# Changes to a minibinder against an isochorismatase-like protein

The target is an isochorismatase-like domain-containing protein from Emiliania huxleyi.

Target sequence: MSPKLHISRRTTALLLIEYQNEFTDPRGGLYASVRVVLEATRMLQKSLELIAGARERGVLIIHCPNVVDPKVASADARAGMMTGLYRGLFLRGSWGAEMSDVVLQNKQGLDCFTGTNLEAILQEYSISTVGLCGFLANVCVESTMRTAFDKGLHVVTLTDCVAATSL

Starting binder, 79 residues: GYRLLGTRELEVDDVDYTAEVYEVSENTYIVRIYLPDGRVVERQISIKINSYDDDDDDDDRIDRIVFFALLYAGPLLPR

In silico complex, binder last:
């Protein structure tokens, strides 16, 4: 007699970390730094499969984009990356949209928690497990993992769906 | 063949599955899913489970592997 699965889609969230044009589009400023990894591992294709499955199963999907603070960057005019990221990559109208395509606000640091509403969202949906994917595996993904772990969450890194500047 | 790590019973949308987890290499697994209609679906996944306690985490690790493999296997499973 096999034991029953103890993890639930209702208590699990998938964190999509910085799936933005700067990393994913050939004209993005960070694409060249990850291109070899993306091509060698097929990370973006695998990410699309994972995201589609998560939406079909009703897993909470939280987008964690890097956002340049307009107040800090007003002299430098560095805003604008966010609107390009969501075009064509994260389509509304799927079943998962009713579970909320939640987009974090004000992520300016390395982890997805500092200065954002992430913890409040996880508490609202009674999330106990987070799956991490995105960019960069050794920077924002890792920083988010350590913060989530210290906050008592069960943390899984989807290594098929992360990228760094080397393999 | 690869080493069997564990087996799980699960129900998704009123459909009962049995899933077997095999270790391919560190952080890489094959999940074999037995459908009620007799079909067998396999998916290879790579995940890292971030945990302190090696001995107590084996059951939790298998649960995580099965759960996320089901996400990747979505188009292959009945609705």
């Amino acid at each position: 007699m096999s034991p029953k699965l103890h993890i639930s889609r209702r208590t699990t969230a998938l964190l999509l970390i910085e799936y933005q044009n700067e990393f994913t589009d050939p004209r993005g400023g960070l694409y060249a730094s990850v291109r070899v990894v993306l091509e060698a591992t097929r990370m973006l294709q695998k990410s699309l499969e994972l995201i589609a499955g998560a939406r079909e199963r009703g897993v909470l999907i939280i987008h964690c984009p890097n956002v340049v603070d307009p107040k800090v960057a007003s002299a430098d005019a560095r805003a604008g990356m966010m609107t390009g990221l969501y075009r064509g990559l994260f389509l509304r109208g799927s079943w998962g949209a009713e579970m909320s395509d939640v987009v974090l606000q004000n992520k300016q640091g390395l982890d997805c928690f500092t200065g954002t509403n992430l913890e409040a969202i996880l508490q609202e949906y009674s999330i106990s497990t987070v799956g991490l994917c995105g960019f960069l595996a050794n920077v924002c993904v890792e920083s988010t993992m350590r913060t989530a772990f210290d906050k008592g969450l069960h943390v899984v890194t989807l290594t098929d769906c992360v990228a760094a500047t080397s393999l | 063949g690869y080493r069997l790590l564990g087996t799980r019973e699960l129900e998704v949308d009123d459909v009962d599955y049995t899933a077997e987890v095999y270790e391919v290499s560190e952080n890489t697994y094959i999940v074999r899913i037995y459908l009620p209609d007799g079909r067998v679906v396999e998916r290879q996944i790579s995940i890292k489970i971030n945990s302190y306690d090696d001995d107590d985490d084996d059951d939790d690790r298998i649960d995580r592997i099965v759960f996320f493999a089901l996400l990747y296997a979505g188009p292959l499973l009945p609705r």

The binder's first strand lies along the target's N-terminal segment, and its fourth strand pairs with target V155 to D160. Its helix covers a largely nonpolar patch that includes target I7, L50, A54, V59 and L158.

All structures and binding changes here are computed predictions, not measurements. Each round changes the binder and compares it with the reference, the best design so far.

## The helix ends and the loop after strand 4

Round 1. Once R64F is introduced, the predicted interaction persists unaltered. In the binder's helix, arginine rests against target I7, H154 and V156 and hydrogen-bonds to H154. Phenylalanine gives up that bond but keeps the packing and reaches target T129, plausibly an even trade. The starting design remains the reference.

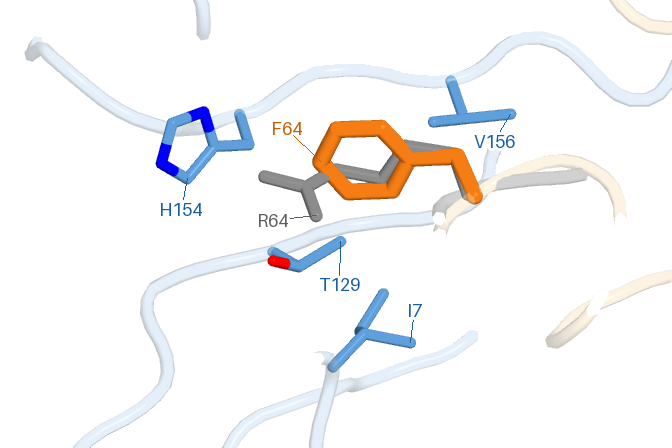
R64F beside target I7, T129, H154 and V156, with the old side chain gray, the new one orange and target residues blue. The close-ups each come from a single predicted structure, whose polar contacts are dashed; only those that persist from model to model count as bonds in the text.

Round 2. After N50H, the binder is predicted to bind tighter. Loop residue N50 touches target M145, pairs with the V155 backbone and hydrogen-bonds to T157. Histidine keeps these contacts, gives up an additional bond to the V155 backbone, and adds packing against target F149 and V156. Its ring probably covers more nonpolar surface while still offering a polar nitrogen. This design becomes the reference.

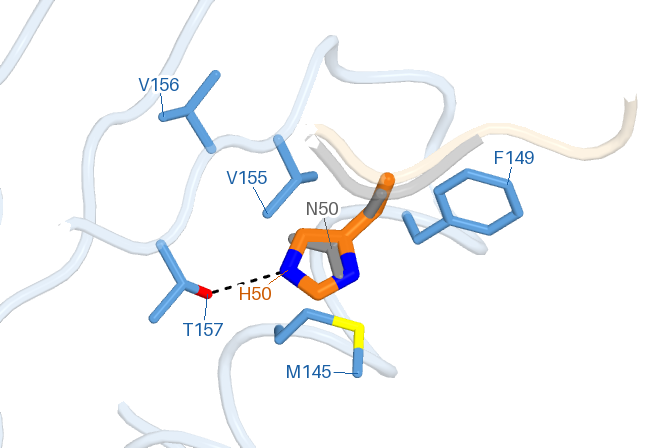
N50H among target M145, F149, V155, V156 and T157.

Round 3. What P75S, L77M and R79E do to predicted binding is leave it as is. Binder positions 75 and 77, at the helix end and in the tail, only graze target E56 and R57 before and after. Binder E79 brings a negative charge near target E56, apparently tolerable at this edge. None is kept.

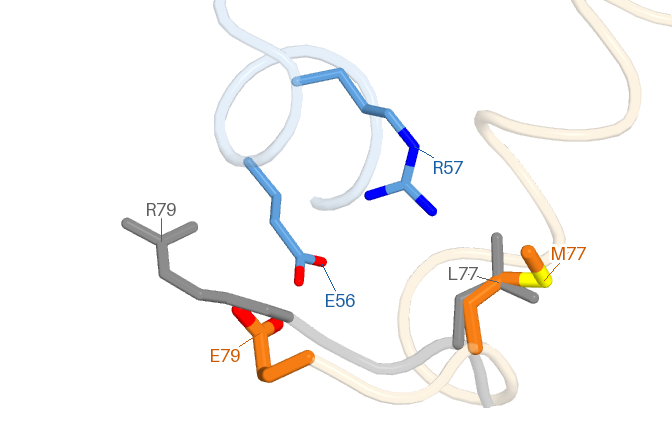
R79E and L77M near target E56 and R57.

## The helix face

Round 4. As long as H50N, F67L and L71M are included, the binder is expected to underperform the reference by a wide margin. Asparagine surrenders the ring's packing on target F149 and V156. In the helix, L67 keeps target I7 and T12 but loses R9 and V59, while M71 trades target G53 and R57 for V59. Undoing round 2 probably explains part of the loss, but the shares cannot be separated. All are discarded.

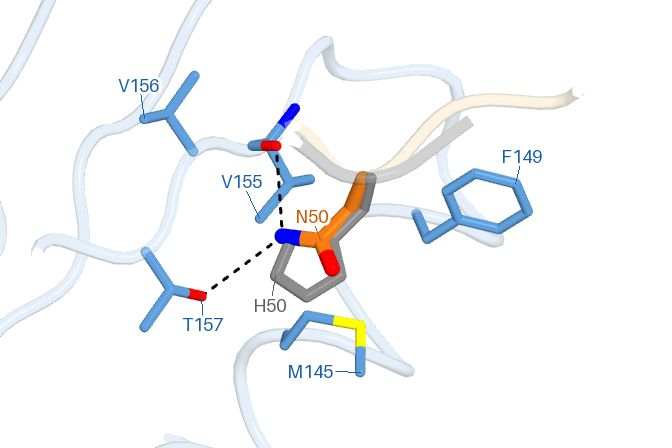
H50N among target M145, F149, V155, V156 and T157.

Round 5. Predicted binding, given R64F on the H50 design, stays level. Here arginine lies against target I7 and H154, and phenylalanine adds T129 and V156. The wider contact brings no evident advantage, so binder R64 stays.

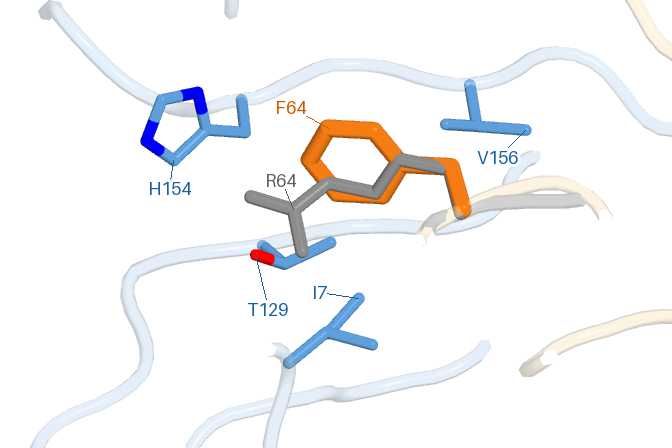
R64F beside target I7, T129, H154 and V156.

Round 6. Introduced into the reference, L71N produces a predicted loss in binding. Leucine nestles among target L50, G53, A54 and R57. Asparagine retains only the A54 packing and hydrogen-bonds to R57. A polar amide seems a poor replacement for hydrocarbon in this mostly nonpolar spot, and leucine is retained.

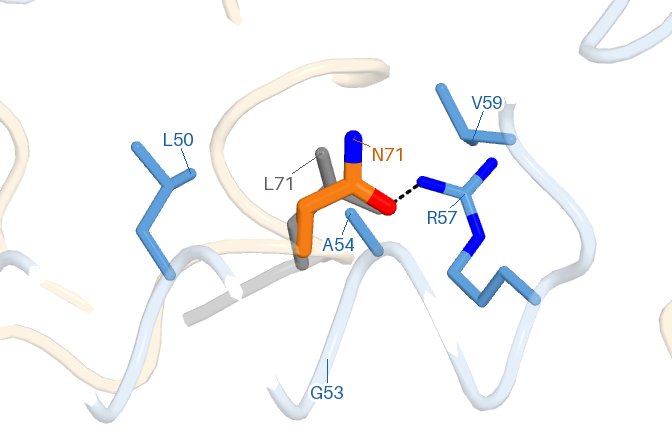
L71N among target L50, G53, A54, R57 and V59.

## Strands 1 and 4 and their neighbors

Round 7. Once V12D, I47M and G74S are introduced, the modelled interaction strengthens. On strand 1, valine merely leans on target R57, whereas aspartate also forms salt bridges with target R9 and R57. On strand 4, methionine preserves isoleucine's packing on target V156 and L158. In the helix, serine settles against target G53. Charge pairing is a plausible contributor, but no change is tested alone. All three enter the new reference.

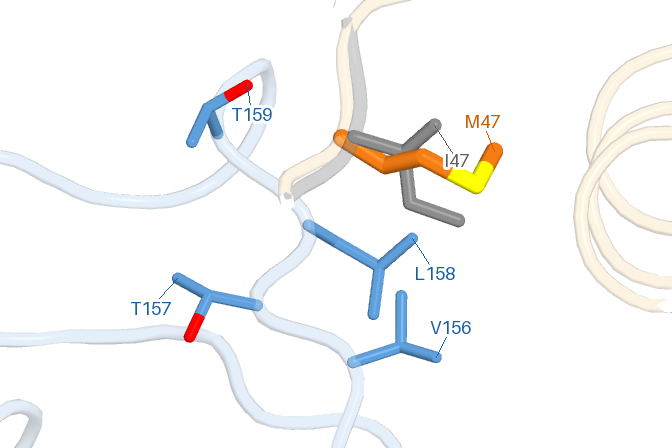
I47M along target V156, T157, L158 and T159.

Round 8. After D13K, the binder is expected to bind as before. This loop position swaps a salt bridge with target R9 for one with target E56. With both charges nearby, either sign can apparently find a partner. Binder D13 stays.

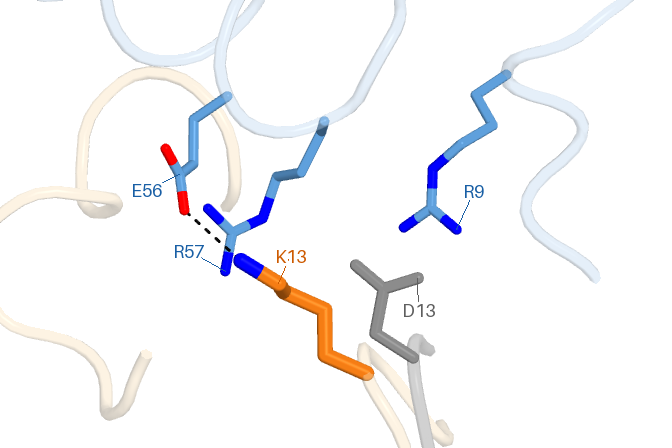
D13K near target R9, E56 and R57.

Round 9. What K48I does to modelled binding is leave it unchanged. Both residues pair with target T157 through the backbone, and isoleucine adds contact with target T159. The strand pairing probably matters more here than the side chain. The change is set aside.

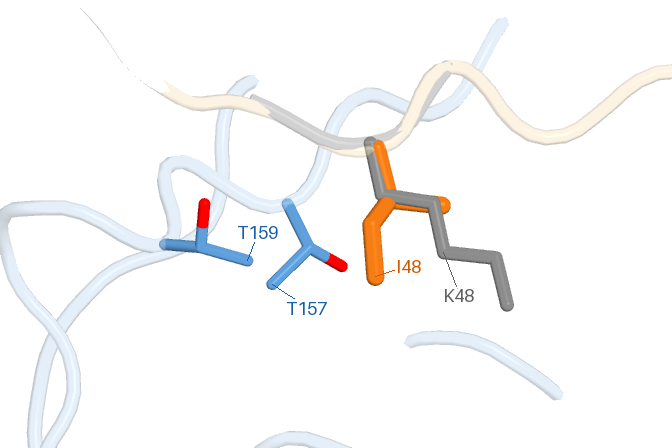
K48I beside target T157 and T159.

Round 10. With S46K, L70I and R79K included, the binder is predicted to track the reference closely. Binder position 46 keeps its backbone bonds to target T159 and D160, with lysine also resting on D160. In the helix, isoleucine meets target R57 as leucine does. The tail loses the salt bridge that R79 makes to target E56 in this reference. The preserved strand pairing may explain the tolerance, and none is adopted.

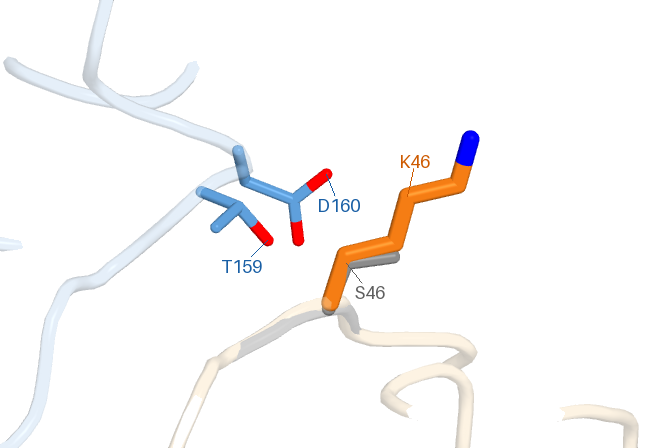
S46K beside target T159 and D160.

## The helix and its flanking strands

Round 11. Predicted binding, given I45Q, F67K and Y72A, drops. Strand position 45 only skims target D160 either way. Binder F67 spans target I7, S8, R9, T12 and V59, while lysine manages just I7 and a hydrogen bond to T12. Alanine largely vacates tyrosine's place against target L50 and C161. Losing the two rings is the likely cost, though neither is isolated. The reference stands.

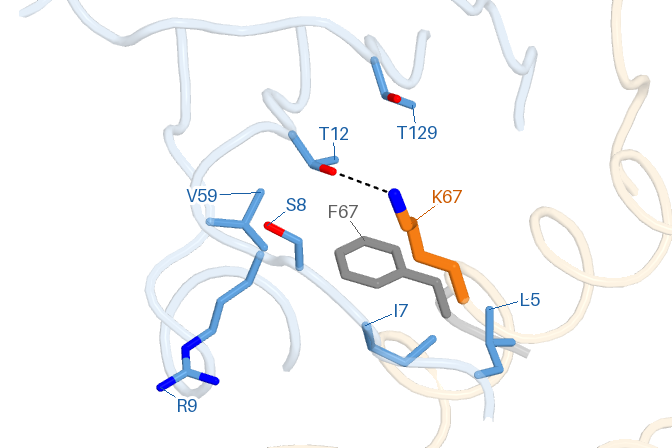
F67K near target L5, I7, S8, R9, T12 and V59.

Round 12. Introduced into the reference, D12K, Y17R and L71V produce no net change in predicted binding. Binder K12 loses the salt bridges to target R9 and R57, although binder D14 now pairs with R57 and may compensate. Position 17, on strand 2, goes from marginal contact to nothing lasting. Valine at 71 reaches only target G53 and A54, yet unlike asparagine it keeps the spot nonpolar, which may be why it is tolerated. None is carried forward.

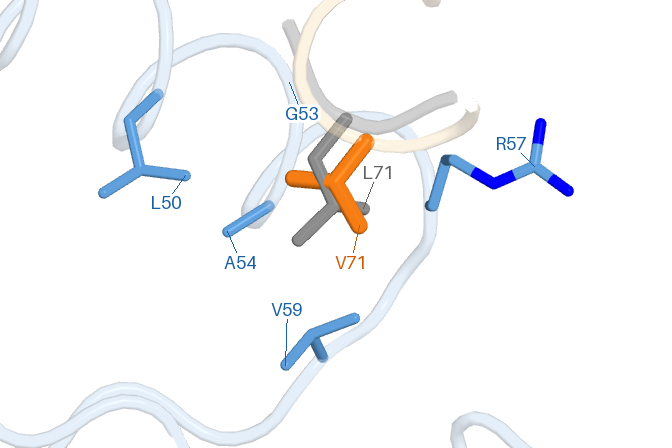
L71V among target L50, G53, A54, R57 and V59.

Round 13. Once L10I, F67L and F68N are introduced, the predicted interaction weakens sharply. In the reference, binder L10 touches target L5, F67 covers the stretch around target I7, and F68 sits on target G131, V156 and L158. The variant cannot be placed reliably on the target, so its contacts are unknown. Removing adjacent aromatic rings plausibly undermines the helix's seat, but L10I may also contribute. All are dropped.

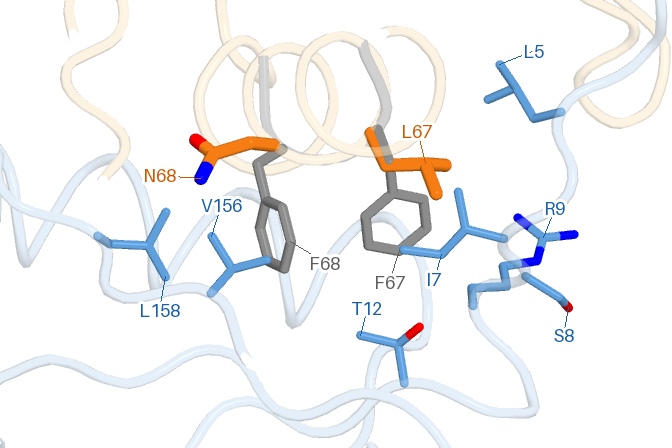
F67L and F68N, laid onto the earlier design's pose, near target I7, R9, T12, V156 and L158.

Round 14. After R64F on the current reference, the binder is again predicted to bind as before. Phenylalanine exchanges the hydrogen bond to target H154 for added packing on target I7 and T129. Either kind of contact seems adequate, and arginine remains.

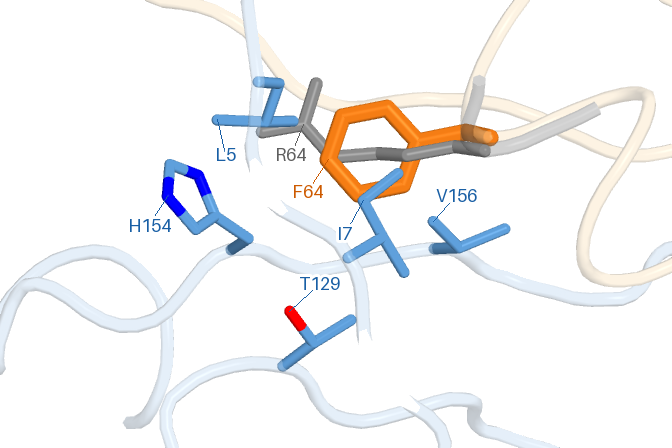
R64F near target I7, T129, H154 and V156.

## Strand 4 and the rim

Round 15. What Y52R does to predicted binding is leave it level. Loop residue Y52 lies on target F149. Arginine keeps that contact, touches target G152, and hydrogen-bonds to the backbone of target F149 and L153. The cost of taking these polar groups out of water may offset the new bonds. Tyrosine stays.

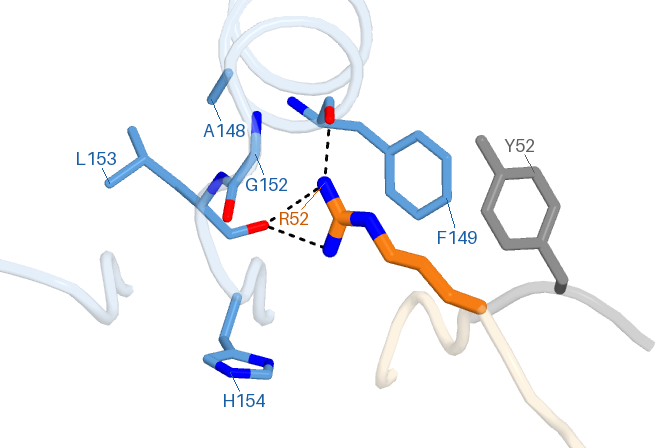
Y52R near target F149, G152 and L153.

Round 16. As long as Y17W, R43G and R79K are included, the binder is expected to keep pace with the reference. None of the new residues holds a lasting target contact. The salt bridges from binder R43, on strand 4, to target E49 and from binder R79 to target E56 both disappear, suggesting that these peripheral pairs contribute little. The reference is unchanged.

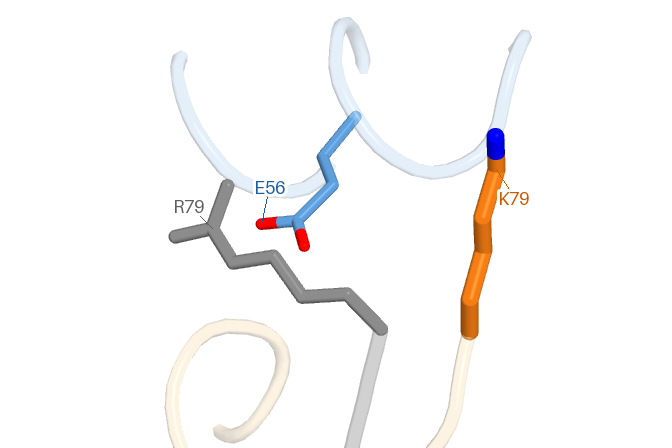
R79K near target E56.

Round 17. Modelled binding, given Q44N, M47T and Y72F, drops. The binder shifts on the target and strand 4 slips in register: binder N44 now pairs with target T159, and binder S46 with target T157. Binder T47 loses methionine's packing on target V156 and L158. Phenylalanine at 72 keeps target L50 and trades C161 for L14 and L158. The slip may explain the loss, but cannot be assigned to one change. None is kept.

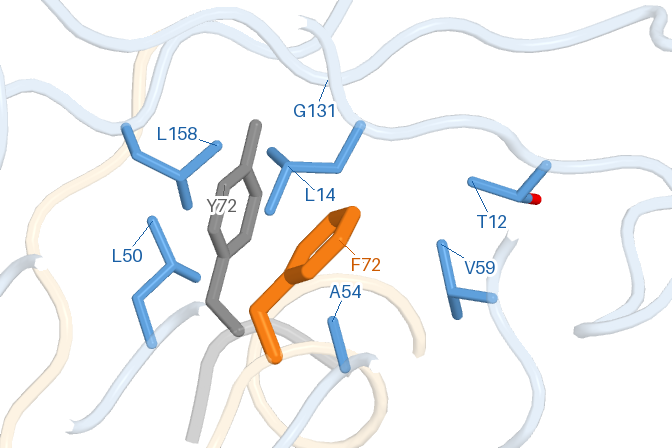
Y72F, with the old binder laid onto the new pose, near target L14, L50 and L158.

## The whole interface

The best design comes from round 7 and carries V12D, I47M, N50H and G74S. It is predicted to bind better than the start, with a confidently modelled interface.

Final binder: GYRLLGTRELEDDDVDYTAEVYEVSENTYIVRIYLPDGRVVERQISMKIHSYDDDDDDDDRIDRIVFFALLYASPLLPR

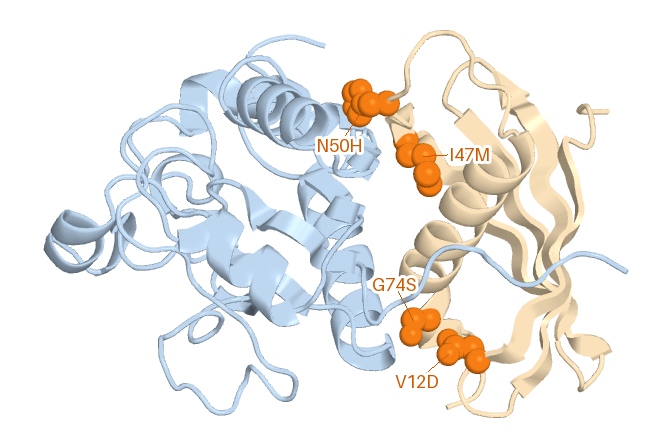
The final complex, with the target pale blue, the binder pale orange and side chains that differ from the start as orange spheres.

The predictions favor a nonpolar helix face, with aromatic rings at binder positions 67, 68 and 72 and an aliphatic residue at 71. The evidence for the rings comes from combined changes, while asparagine at 71 lowers predicted binding by itself.

They also favor strand 4 staying in register along target V155 to D160, with a sizeable nonpolar side chain at binder 47. Histidine at binder 50, combining packing with a hydrogen bond, gives the only predicted gain traced to a single change. Aspartate at binder 12 suits target R9 and R57, though it appears replaceable.

Binder positions 13, 48, 52 and 64 each accept quite different chemistry, and extra contacts there bring no predicted gain. The tail is similarly permissive. The things to avoid are stripping the helix of its rings, putting polar groups into its packed face, and disturbing the strand pairing.